A nanobody against the flagellar protein FliE

The binder covered a helical surface of FliE, a flagellar hook-basal body complex protein from Proteinivoraceae, where nonpolar side chains lay among charged ones. The structures and outcomes described here were all computed, and none was measured in an experiment.

Target sequence: MIERIGANLNLTQRQGTTTNNKGFGYYLQNALKEVNRLEKEADNLTKKLAAGENVDLHDVMIATEKANIALQLTVQVRNKAVEAYNEIMRMQV

Starting nanobody: QVQLQESGGGLVQAGGSLRLSCAASGSISSGYLLTWYRQAPGKQREWVATMLSDGSTFYASSVEGRFTLSRDNAKNTVYLQMNSLKPEDTAVYYCNLFQDFRDYWGQGTQVTVSS

Numbering runs sequentially along each chain and follows no antibody scheme. Each variant was built on the working design, the best one up to that point, and compared with it.

The first variant was L33->F in the binder's CDR1, where leucine lay against target I62, E65 and K66. With L33->F introduced, predicted affinity fell. The variant could not be placed reliably on the target, perhaps because a rigid ring did not fit the space that leucine filled. Leucine stayed.

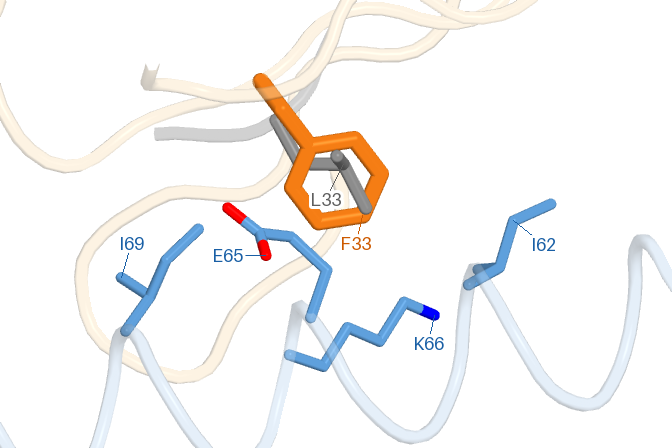
L33->F is shown near target I62, E65, K66 and I69, with the old side chain gray, the new one orange and target residues blue. Throughout, dashed lines are the polar contacts of just the one model drawn; the text goes by what most predictions agree on, which may be fewer bonds.

Also in CDR1, G31->I replaced a glycine that only grazed target I69. As a result, modelled affinity increased, and the variant became the working design. Isoleucine rested on I69, while in CDR2, T50 reached target M61 and S53 formed backbone and side-chain hydrogen bonds to target E65. Replacing the flexible glycine may have helped the loops settle, quite apart from the added nonpolar surface.

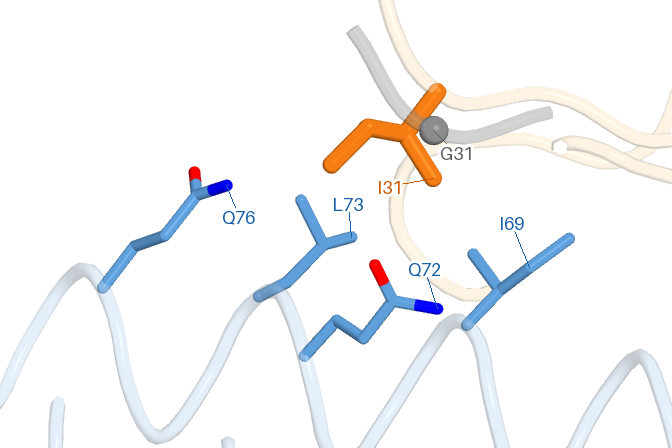
G31->I is shown with target I69, Q72, L73 and Q76.

In CDR3, F98->W enlarged a ring that sat against target K66 and I69. The mutation was predicted to be unfavorable for binding and was dropped. Tryptophan kept those contacts and added target L38, but binder F101 also moved onto L38 and lost target L73. The larger ring probably disturbed its neighbor's fit.

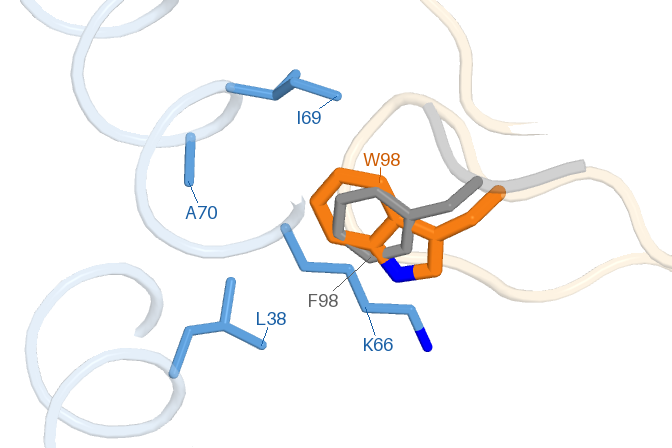
F98->W is shown with target L38, K66, I69 and A70.

S53->Y altered the CDR2 serine that hydrogen-bonded to target E65 and touched I69. With tyrosine there, computed affinity declined, so serine was retained. The backbone bond and the I69 contact survived, but the side-chain bond did not. Tyrosine likely held its hydroxyl too far out to serve the same glutamate.

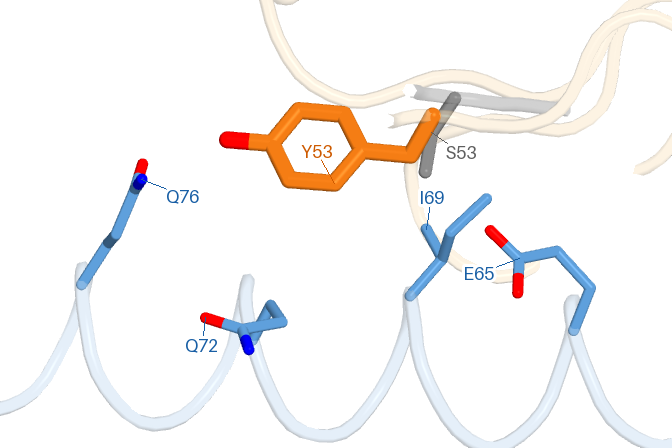
S53->Y is shown with target E65, I69, Q72 and Q76.

L33->D put an acid in place of the binder leucine on target I62, E65 and K66. Predicted affinity dropped sharply as a result, and the mutation was discarded. No dependable bound arrangement emerged. Although K66 offered a positive charge, aspartate would have removed nonpolar surface and brought a negative charge close to E65.

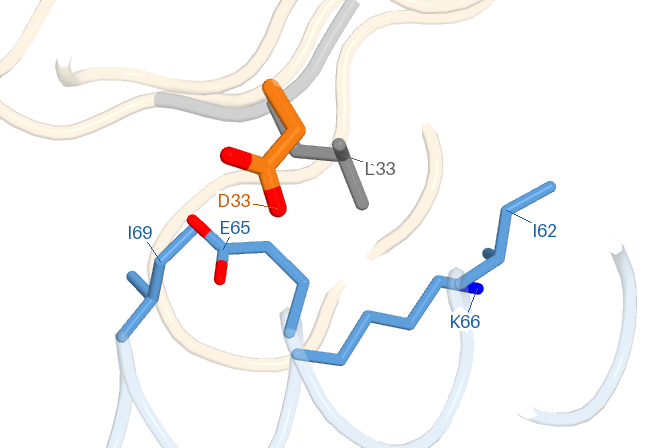
L33->D, laid onto the earlier design's pose, is shown with target I62, E65, K66 and I69.

L33->W placed a double ring at the same binder position, facing target I62, E65 and K66. It was strongly unfavorable for modelled binding and was not kept. The docking was again uncertain. Together with the phenylalanine result, this suggested too little room for an aromatic side chain.

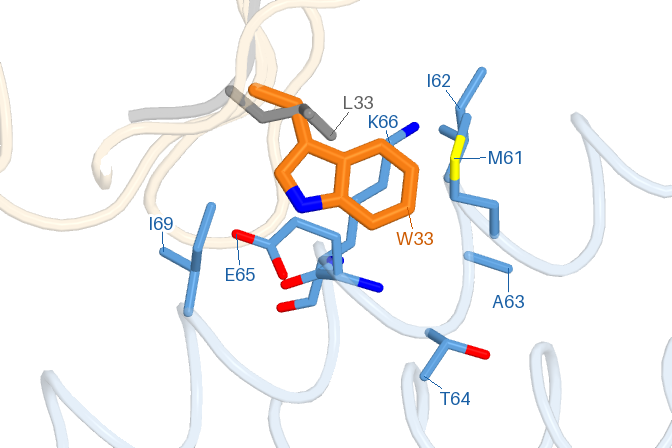
L33->W, laid onto the earlier design's pose, is shown with target residues M61 through K66 and I69.

F98->I + D100->L changed the CDR3 ring on target K66 and I69 along with an aspartate that brushed target L73. With the pair introduced, predicted affinity fell steeply, and neither mutation was carried forward. The model found no convincing complex. Losing the ring was a plausible cause, but its effect could not be separated from that of replacing the acid.

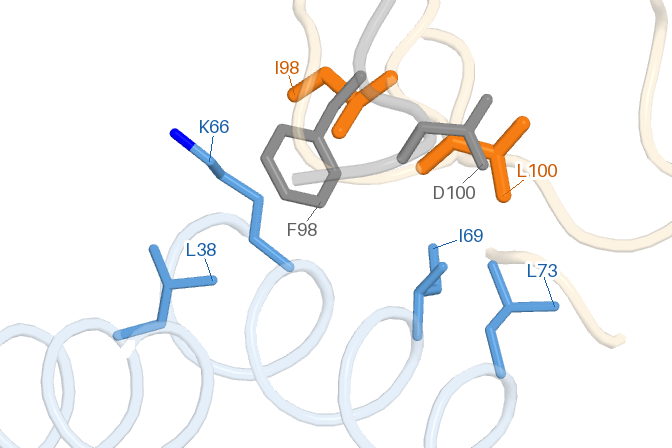
F98->I + D100->L is shown with target L38, K66, I69 and L73.

L33->I exchanged the binder leucine on target I62, E65 and K66 for its isomer. Computed affinity decreased greatly as a result, and leucine remained. This variant also lacked a reliable placement. Isoleucine matches leucine in size and nonpolar character but branches nearer the backbone, so the position appeared to depend on shape.

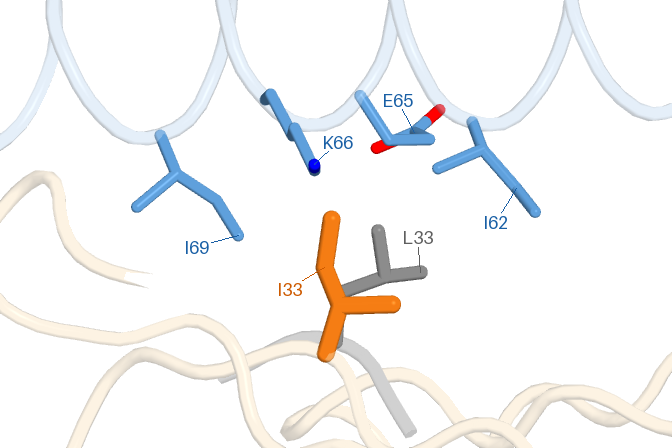
L33->I is shown with target I62, E65, K66 and I69.

In CDR2, F58->E replaced a ring lying on target M61 with an acid. The change was favorable for predicted binding and entered the working design. Glutamate still lay against M61, and framework residue W47 now touched that methionine too. Removing the ring may have made room for closer approach, but no new salt bridge or hydrogen bond explained a preference for the charge.

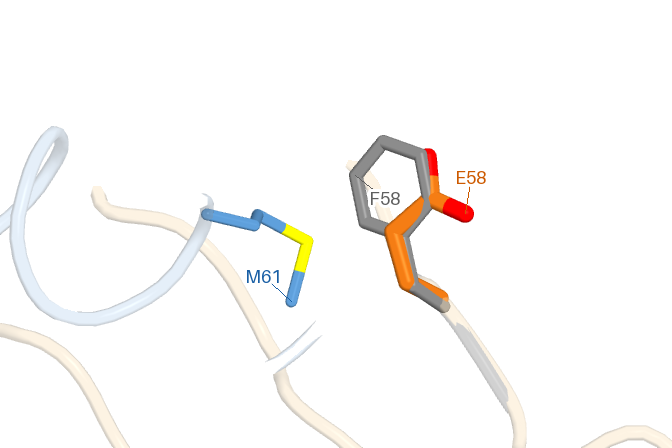
F58->E is shown with target M61.

F101->Y added a hydroxyl to the CDR3 ring that contacted target A31, E34, A70 and L73. With tyrosine in place, modelled affinity rose, and the mutation was adopted. The ring kept its contacts and gained hydrogen bonds to the side chain and backbone of target T74. The likely benefit was a polar anchor that cost none of the existing packing.

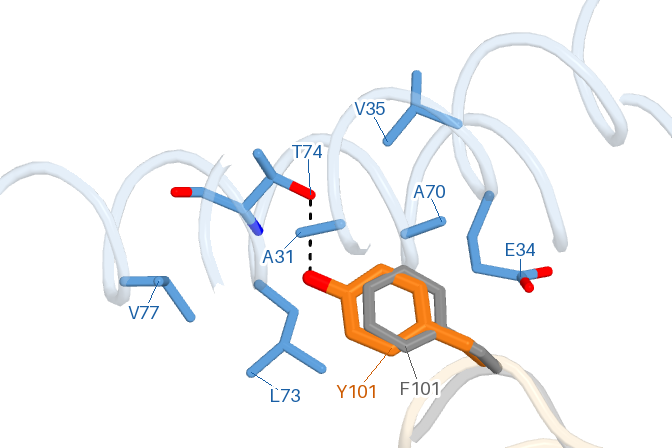
F101->Y is shown with target A31, E34, V35, A70, L73, T74 and V77.

I31->V + D100->E shortened the binder residue on target I69 and lengthened the acid that by then rested on target L73. As a result, predicted affinity increased, and both mutations were carried forward. Each new residue kept its predecessor's partner, and binder L33 renewed a contact with target I62. A small adjustment of fit was possible, but neither mutation could be credited alone.

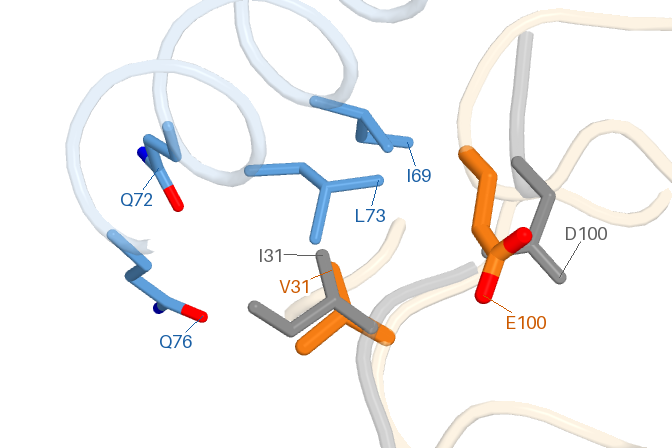
I31->V + D100->E is shown with target I69, Q72, L73 and Q76.

F98->M substituted a flexible chain for the CDR3 ring, which in the working design now touched target L38 as well as K66 and I69. This was computed to be unfavorable for binding, so phenylalanine stayed. Methionine held K66 and I69 but lost L38. Since tryptophan had reached L38 and also fared worse, the size and shape of phenylalanine seemed to matter more than that contact alone.

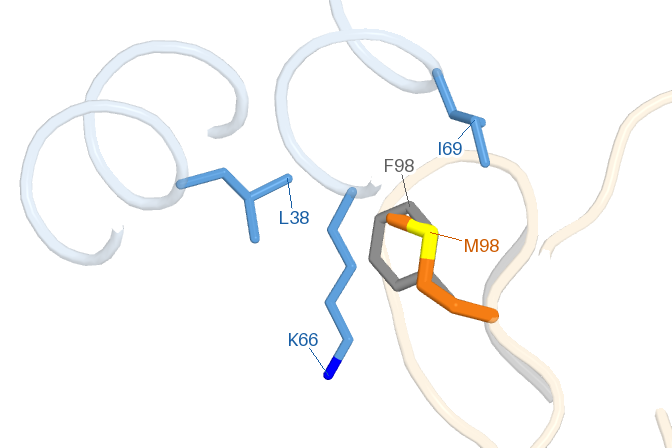
F98->M is shown with target L38, K66 and I69.

L52->I moved the branch point of a CDR2 leucine that spanned target M61 and E65. With isoleucine introduced, expected affinity fell, and the working design was left unchanged. Only the E65 contact remained, suggesting that leucine's more distant branch was needed to reach M61.

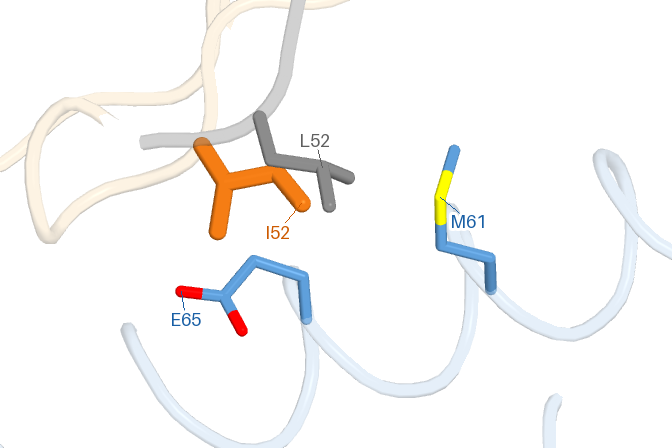
L52->I is shown with target M61 and E65.

S53->E + Y101->W replaced the binder serine on target E65 and I69 and the tyrosine on target A31, E34, A70, L73 and T74. The result was a large decrease in predicted affinity, and the pair was set aside. No trustworthy bound structure was obtained. Both hydrogen-bonding hydroxyls were gone, and glutamate might have repelled E65, but either mutation could have been responsible.

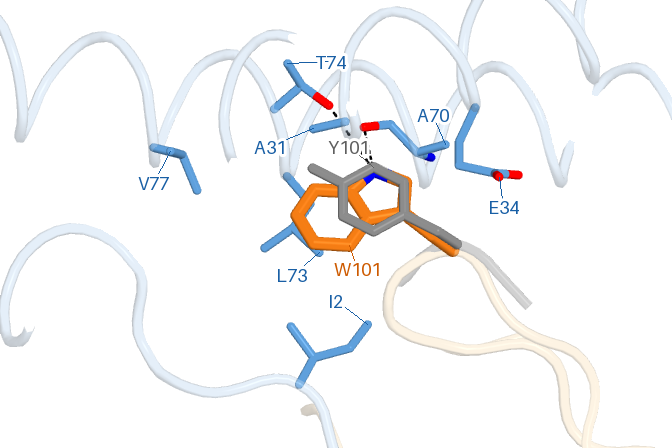
The Y101->W mutation of this pair is shown with target A31, E34, A70, L73, T74 and V77.

Y101->R put a positive charge in place of the CDR3 ring that covered target A31, E34, A70 and L73 and bonded to T74. It was highly unfavorable for modelled binding, and tyrosine was kept. Arginine touched the same patch but lost the T74 bond and formed no salt bridge with E34, while binder F98 slipped off target L38. A flexible, charged chain was probably a poor substitute for a ring on this largely nonpolar surface.

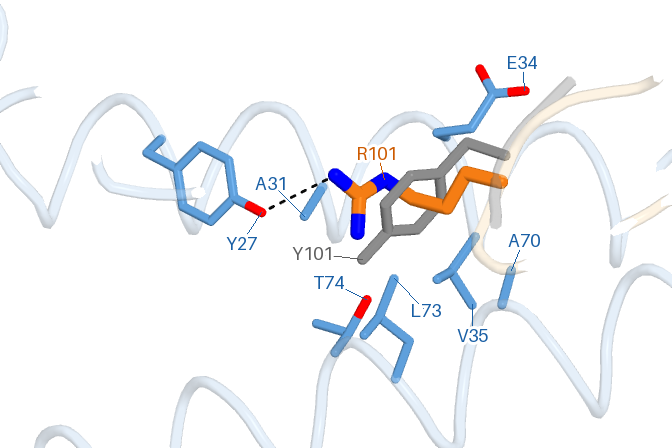
Y101->R is shown with target A31, E34, V35, A70, L73 and T74.

V31->A trimmed the CDR1 valine resting on target I69. With alanine introduced, predicted affinity held about steady, and the working design kept valine. Alanine scarcely reached I69, so close packing there appeared dispensable. The earlier gain at this position may have owed more to the removal of glycine.

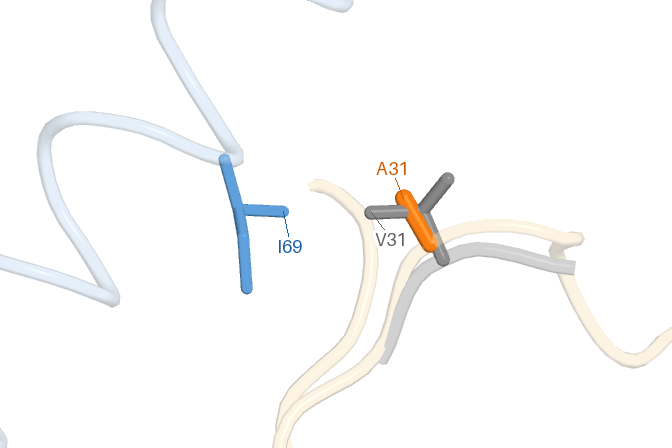
V31->A is shown with target I69.

The best design overall carried G31->V + F58->E + D100->E + F101->Y. It was predicted to bind far better than the starting nanobody, and its interface was modelled with confidence.

Final sequence: QVQLQESGGGLVQAGGSLRLSCAASGSISSVYLLTWYRQAPGKQREWVATMLSDGSTEYASSVEGRFTLSRDNAKNTVYLQMNSLKPEDTAVYYCNLFQEYRDYWGQGTQVTVSS

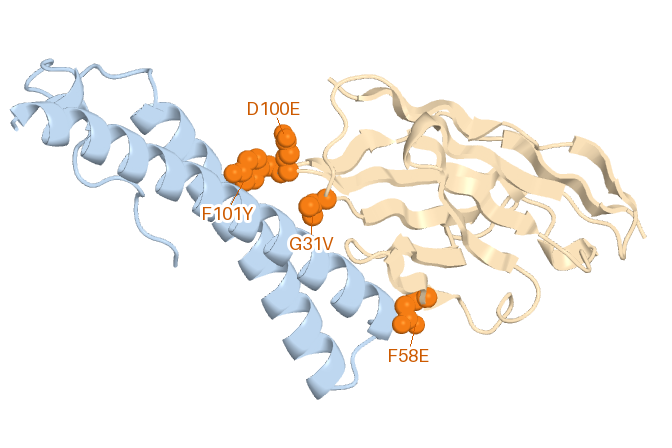
The whole final complex is shown with the target pale blue, the binder pale orange and the side chains that differ from the start as orange spheres.

The predictions favored closely fitted nonpolar side chains along the target helix, supported by well-placed hydroxyls. On the binder, that meant leucine at 33 against target I62, E65 and K66, leucine at 52 across M61 and E65, and phenylalanine at 98 on L38, K66 and I69. Serine at 53 supplied hydrogen bonds to target E65, and tyrosine at 101 covered A31, E34, A70 and L73 while bonding to T74. Binder W47 on target H58 and the salt bridge from binder D103 to target K66 were present in both the starting and final designs, but were never varied.

Binder position 31 appeared more tolerant, with small or branched nonpolar residues preferred to glycine. Glutamate was favored over phenylalanine at 58, whereas glutamate at 100 was supported only as part of a pair. The predictions argued against aromatic rings or aspartate at 33, isoleucine at 33 or 52, tyrosine at 53, tryptophan or methionine at 98, and arginine at 101.